# A nanobody against a Micromonospora acyl carrier protein

The target was an acyl carrier protein from Micromonospora.

Target sequence: MPEHPTHPLLTVANFVEVFETCYRSVTRIDRSVAPTDRLQDLRIDSLHLMEILVALEEHYRIRLVDNEEVARVESVSELHHLVAQQLDERAEAA

Starting nanobody, numbered sequentially like the target: QVQLVESGGGLVQAGGSLRLSCAASGFTFRHSIMYWYRQAPGKEREWVAAITSRGGIKEYADSVKGRFTISRDNAKNTVYLQMNSLKPEDTAVYYCYVDYVGEYWGQGTQVTVSA

Computed backbone of the complex, before any changes:
């Protein structure tokens, strides 16, 4: 899973690095990802997406898979915003 | 159209304080992560701070931790950077930034810290 982020937790660069790591781990495809990339254009099926979401949950220690808004996420950037919302909710519970 | 307008920069002596503001419009501010960046002469733009949409998490570059505080007022669509214990190396143009359906930067506000 994502083991060596080189950027601060909330930055766009950090999220892209984490996402690329999760994507590569799940799909075995080594490619660059931009924040504006659409998930449908990353050549992943529903199983791949679910596995990437679980990896993100583990990295950020948040809940994503059961979140209703996941179905409406279309881009890498939108996924970042949803992750950030879950981080906010986790912080508020503390 | 997304607009980010910084203000509050100026000249200050080392050890002093400044509060920067960034007025935002043209997007759903209350749902966005907001960021401050800075660029010193001859250097690349560097990240300074980030704040989640409700302010539950704030993050800082190592060089400013303990001295700078990011905050936001969602009713006023404004993000702030309180800068205390300023050092000459904090001299830079400070930029507000958002990635919301594209990348957007403010015009920047100059902060100059004299020895």

All structures and effects on binding described here were computed, and none was measured in an experiment.

## I57V

I57V was predicted to be strongly beneficial relative to the starting design. In the binder's CDR2, isoleucine had rested against target L10, L87 and A91. Valine, shorter by one carbon, kept the two leucines and let go of A91. It may have fitted this hydrophobic patch more comfortably, although the contacts alone did not explain so large a gain. This variant became the reference, the best design so far and the basis for further edits.

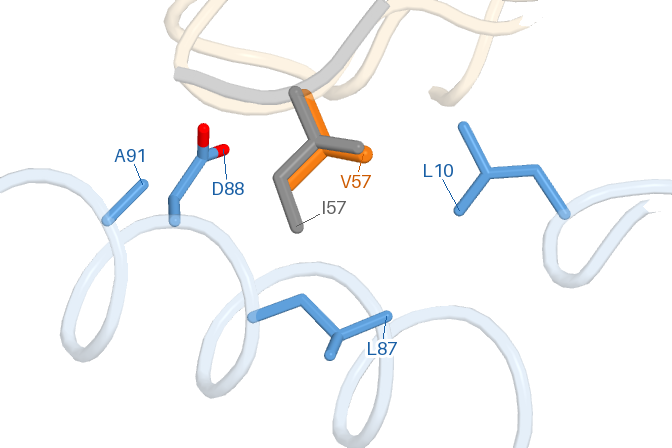
I57V near target L10, L87, D88 and A91, with the old side chain in gray, the new one in orange and target residues in blue. These views use one predicted model apiece and draw its polar contacts as dashes; the text counts only contacts that most of the models share.

## A50G + S53W + G55E

The combination A50G + S53W + G55E was predicted to be highly deleterious, and no reliable binding arrangement emerged. In the reference CDR2, A50 touched target L10, S53 hydrogen-bonded to target D88 through both backbone and side chain, and G55 lay at the edge of D88. The edits removed a methyl group and a bonding hydroxyl while adding bulk and a negative charge near that aspartate. Any of these could have been responsible.

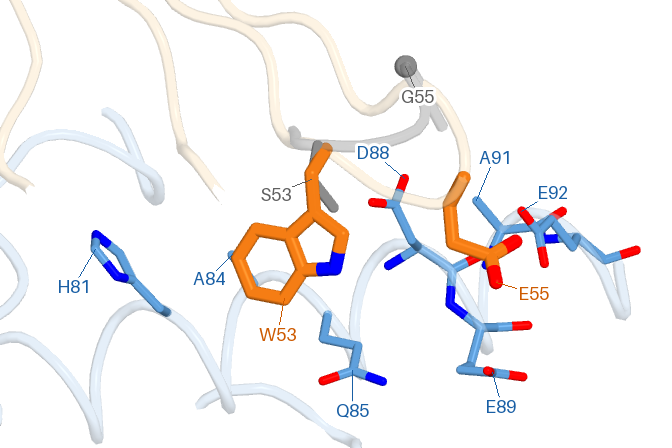
S53W and G55E overlaid on the reference pose, near target residues including D88, E89 and E92.

## G56D

On its own, G56D was predicted to be very harmful. The binder's G56 had made a backbone hydrogen bond to target D88, whereas the variant could not be placed on the target with confidence. A carboxylate facing target D88 and E92 was plausibly repelled, and aspartate may also have strained a turn that suited glycine.

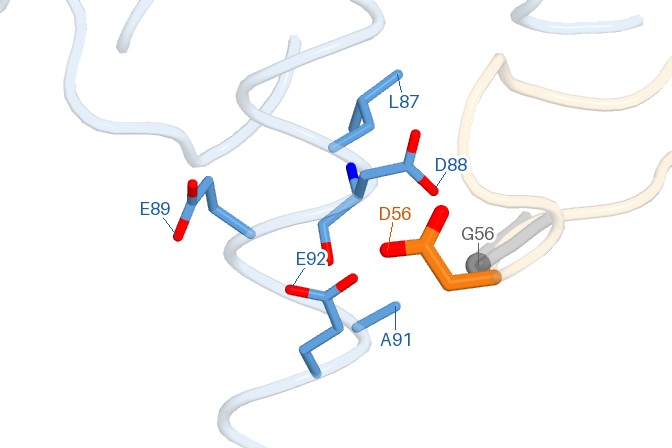
G56D superposed on the reference pose, beside target L87, D88, E89, A91 and E92.

## A50W + I51V + V57I

A strongly deleterious effect was predicted for A50W + I51V + V57I, which yielded no trustworthy complex. All three CDR2 positions had bordered target L10, with I51 only grazing it and V57 also reaching target L87. Tryptophan may have been too large for the space alanine occupied, but the variant also undid the favorable I57V edit, so the loss could not be assigned to one position.

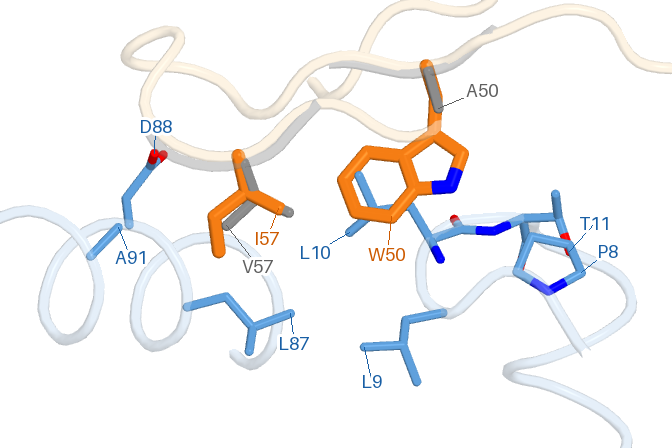
V57I and A50W laid onto the reference pose, near target P8 to T11, L87, D88 and A91.

## Y35M + R54K + G102L

Together, Y35M + R54K + G102L were predicted to be very harmful. In CDR1, Y35 had hydrogen-bonded to the backbone of target L10 and lain against L10, T11 and V12; methionine, lacking the ring and hydroxyl, kept only T11. In CDR2, lysine held on to target D88 but lost arginine's salt bridges to E89 and E92. In CDR3, L102 had no stable partner where glycine had brushed target T36.

The binder's I33 also left target H80 and H81, and its framework W47 left target T11. The interface had thus loosened well beyond the edited positions.

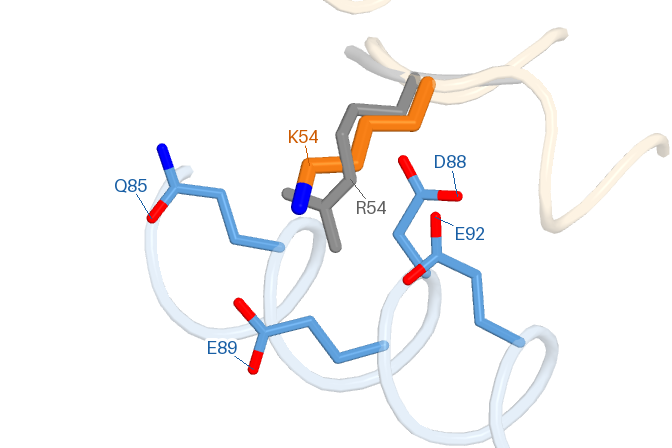
R54K beside target Q85, D88, E89 and E92.

## Y35M + D99Y

Y35M + D99Y was predicted to be severely deleterious, and its position on the target was uncertain. Methionine again removed the hydroxyl that bonded to target L10. In CDR3, D99 had touched target V12, hydrogen-bonded to S77 and used its backbone to bond to H81. A bulky tyrosine might have crowded this site, but its effect could not be separated from that of Y35M.

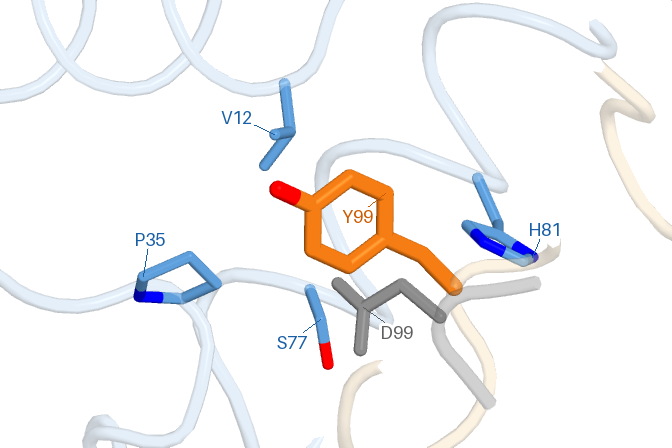
D99Y among target V12, P35, S77 and H81.

## G56F + Y100L

The pair G56F + Y100L was predicted to be highly beneficial. The binder's F56 preserved the backbone hydrogen bond to target D88 and laid its ring against D88, A91 and E92. Even acidic residues have nonpolar carbons that a ring can cover without bringing in another charge. In CDR3, Y100 had lacked a steady partner, and leucine only skimmed target H81.

Elsewhere, binder V101 gained contact with target T36, while Y35 lost target V12 and R54 lay less closely against target D88. The ring's new contacts offered a plausible explanation for the gain, though neither edit was tested alone. Both were carried forward in the new reference.

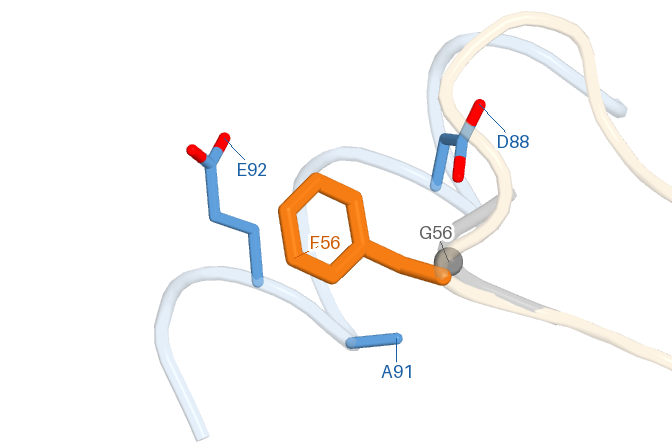
G56F beside target D88, A91 and E92.

## A50L + F56L

For A50L + F56L, the prediction was strongly deleterious, with no dependable model of the complex. The first edit enlarged a small CDR2 side chain next to target L10. The second replaced the flat ring lying on target D88, A91 and E92 with a branched group. Both leucines were hydrophobic, suggesting that size or shape mattered at one or both sites.

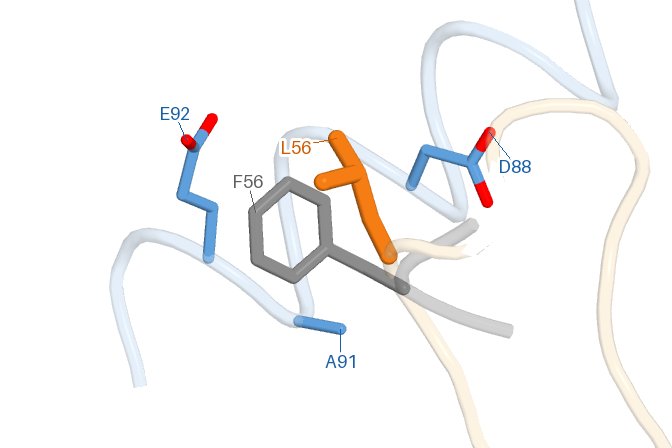
F56L with target D88, A91 and E92.

## G102K

G102K was predicted to be harmful. The CDR3 glycine had been in marginal contact with target T36. Lysine found no lasting partner, and the neighboring binder residue V101 lost its own contact with T36. Glycine's flexibility may have allowed the loop to present V101 to the target.

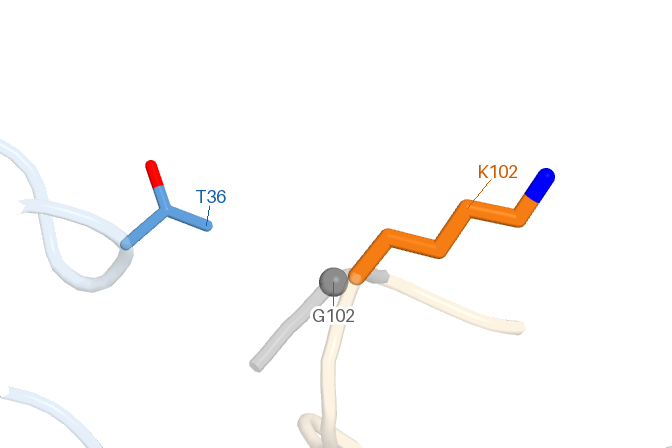
G102K near target T36.

## F56S

The single edit F56S was predicted to be very harmful. Serine kept the backbone bond to target D88 and added side-chain hydrogen bonds to D88 and E92, but no longer reached A91. Binder R54 moved closer to target D88 and L100 gained a backbone bond to target S77. Meanwhile, binder Y35 lost its nonpolar contact with target L10, D99 its bond to S77, and V101 its contact with T36.

The additional hydrogen bonds evidently did not replace the ring, perhaps because exposed carboxylates are already well satisfied by water.

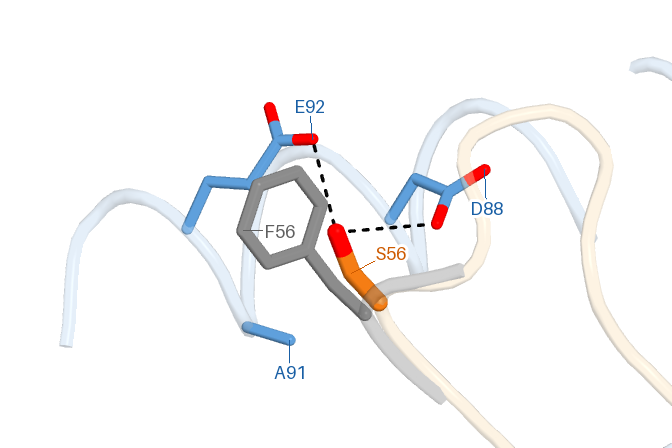
F56S next to target D88, A91 and E92.

## Y35F

Although it removed only a hydroxyl, Y35F was predicted to be strongly deleterious. The binder's phenylalanine touched target L10, T11 and V12, a broader patch than tyrosine had, but could not hydrogen-bond to the L10 backbone. Binder L100 gained a backbone bond to target S77, while F56 lost target A91 and V101 lost target T36. The hydroxyl probably both satisfied a partly covered backbone group and helped hold the binder in register.

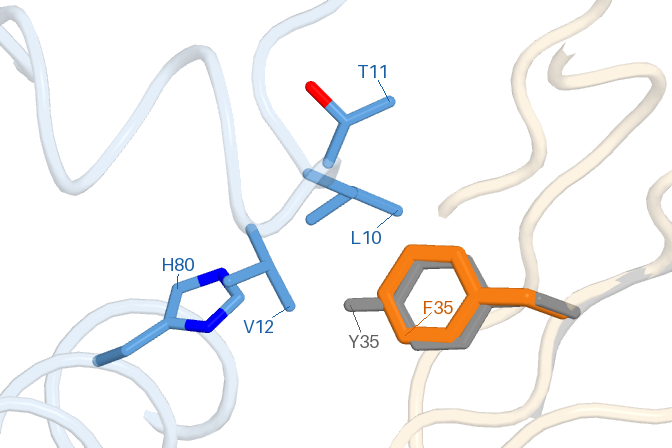
Y35F with target L10, T11, V12 and H80.

## A50L + D99L

A50L + D99L was predicted to be roughly neutral, and the reference was retained. The binder's L50 reached target T11 as well as L10. Its L99 gave up aspartate's hydrogen bond to target S77, but kept the backbone bond to H81 and nestled against V12, P35 and S77. Binder Y35 and Y97 gained contact with target V12 and L100 bonded to S77, while Y35, T52 and V57 lost nonpolar contact with target L10.

Gains and losses appeared to balance. Leucine could therefore be accommodated at position 50, at least alongside L99, which cast suspicion on F56L in the earlier pair without isolating it.

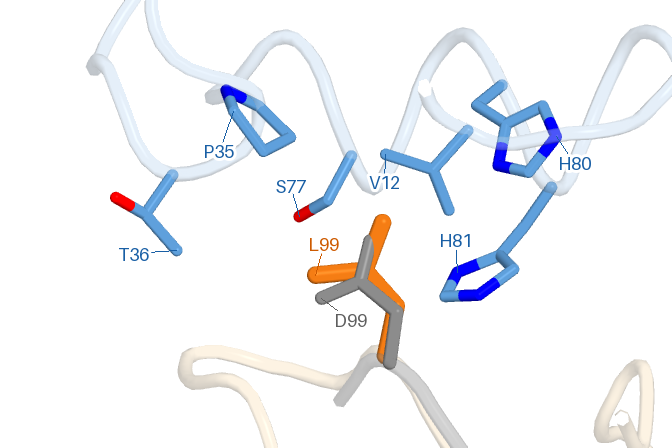
D99L amid target V12, P35, T36, S77, H80 and H81.

## R54P + G55S

R54P + G55S was predicted to be highly harmful and produced no convincing bound structure. The binder's R54 had made a backbone hydrogen bond to target D88 and a salt bridge to E92, with G55 just touching D88. Proline has neither a backbone NH nor a charge, so it could supply neither interaction. Replacing the adjacent glycine may have further constrained the CDR2 turn.

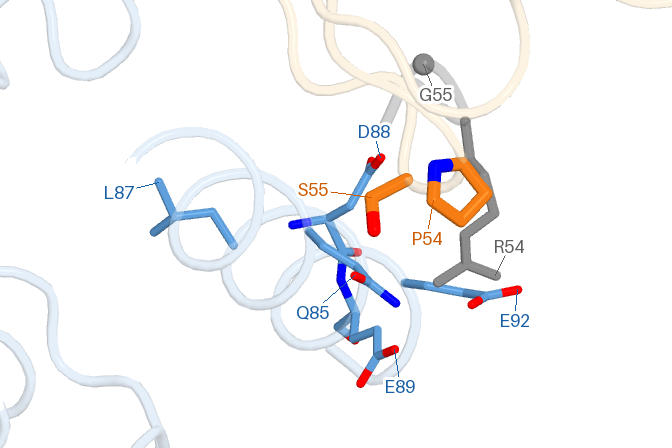
R54P and G55S overlaid on the reference pose, near target Q85, L87, D88, E89 and E92.

## G55E + E59D + G102Y

The prediction for G55E + E59D + G102Y was very deleterious. In CDR2, E59 had hydrogen-bonded to the backbone of both target L9 and L10. The shorter aspartate still lay along P8 to L10 but bonded only to L9. Binder E55 brought a negative charge to the fringe of target D88, and nearby S53 lost its backbone bond to that residue. Binder Y102 found no stable contact, and V101 again parted from target T36. Each edit thus carried a plausible cost.

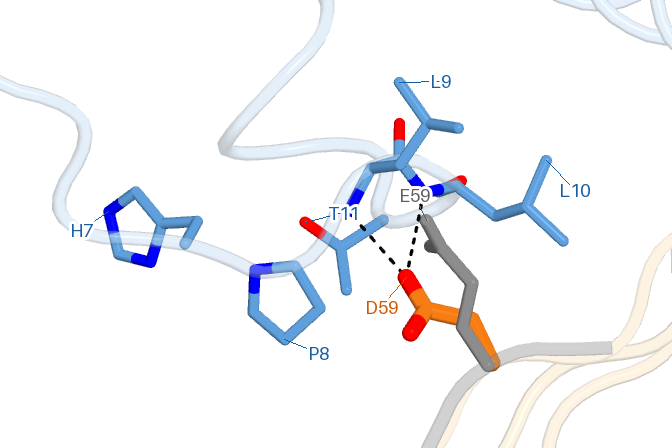
E59D alongside target H7, P8, L9, L10 and T11.

## Y35W + D99Q + L100K

Y35W + D99Q + L100K was predicted to be deleterious. The binder's tryptophan preserved a hydrogen bond to the target L10 backbone, but its ring now lay against V12, H80 and H81. Binder Q99 lost the hydrogen bond to target S77, kept V12 and the backbone bond to H81, and touched P35 and S77. Binder K100 bonded to target S77 through its backbone and leaned on H81.

Binder I33 gained a backbone bond to target H81 and T52 reached A84, but F56 lost target A91 and V101 lost T36. The rearrangement may have cost more than the new contacts returned.

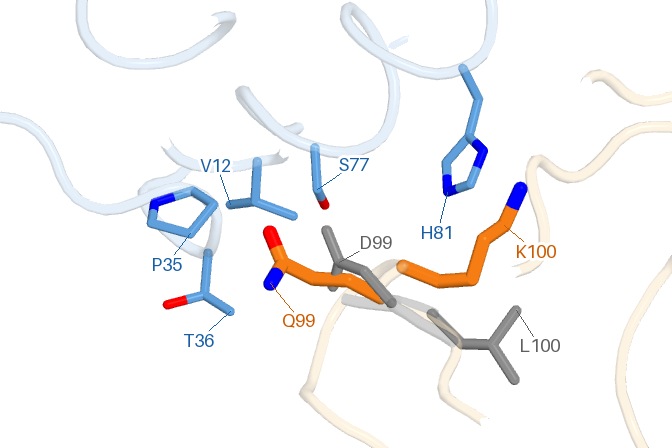
D99Q and L100K near target V12, P35, T36, S77 and H81.

## I33Q + R54K + Y97F

The combination I33Q + R54K + Y97F was predicted to be helpful. In CDR1, I33 had rested on target H80 and A84, whereas the more polar glutamine only brushed H80, H81 and A84. Binder K54 kept the backbone bond to target D88 and lay closer against that residue. Unlike in the earlier variant containing R54K, it also kept the salt bridge to target E92. In CDR3, F97 grazed target V12 much as tyrosine had.

These modest changes did not clearly explain the improvement or single out an edit. All three were carried forward.

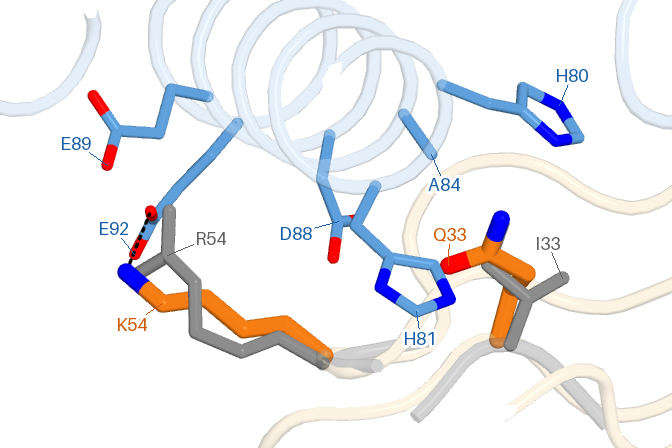
R54K and I33Q with target H80, H81, A84, D88, E89 and E92.

## The resulting design and the target's preferences

The best design carried I33Q + R54K + F56 in place of glycine, together with I57V + Y97F + Y100L. Its interface was modelled with confidence, and it was predicted to bind far better than the starting nanobody.

Final sequence: QVQLVESGGGLVQAGGSLRLSCAASGFTFRHSQMYWYRQAPGKEREWVAAITSKGFVKEYADSVKGRFTISRDNAKNTVYLQMNSLKPEDTAVYYCFVDLVGEYWGQGTQVTVSA

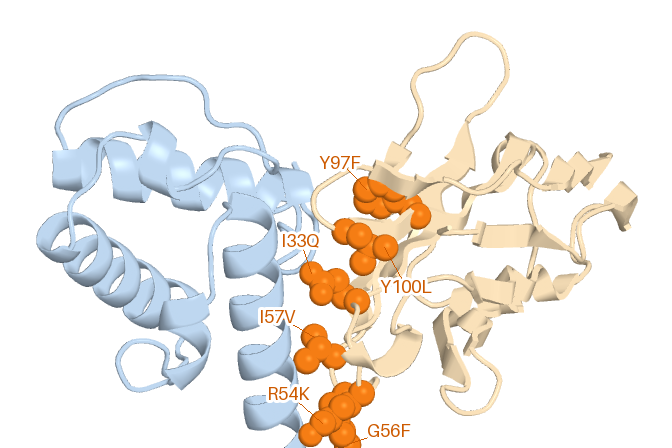
The whole final complex, with the target in pale blue, the binder in pale orange and side chains that differ from the start as orange spheres.

Along the target's P8 to T11 loop, the predictions favored hydrogen bonds to the backbone, supplied by tyrosine at binder position 35 and glutamate at 59. Binder W47, A50 and V57 provided the surrounding nonpolar surface, with valine preferred to isoleucine at 57.

At the target helix bearing D88, A91 and E92, they favored hydroxyl side chains at binder positions 52 and 53, available backbone donors in the CDR2 turn, a positive charge at 54 and phenylalanine at 56. In CDR3, the best design used D99 against target V12, S77 and H81, and V101 against target T36, S77 and E78, with glycine retained at 102.

Single edits argued most directly against removing the binder's Y35 hydroxyl, placing aspartate or serine at 56, or putting lysine at 102. Combined edits suggested caution with tryptophan at 50 or 53, proline at 54, any replacement of G55, and a shorter acid at 59. Overall, the predictions favored preserving the bonds to the target's L10 backbone and D88 while covering nearby surface with well-fitted nonpolar side chains.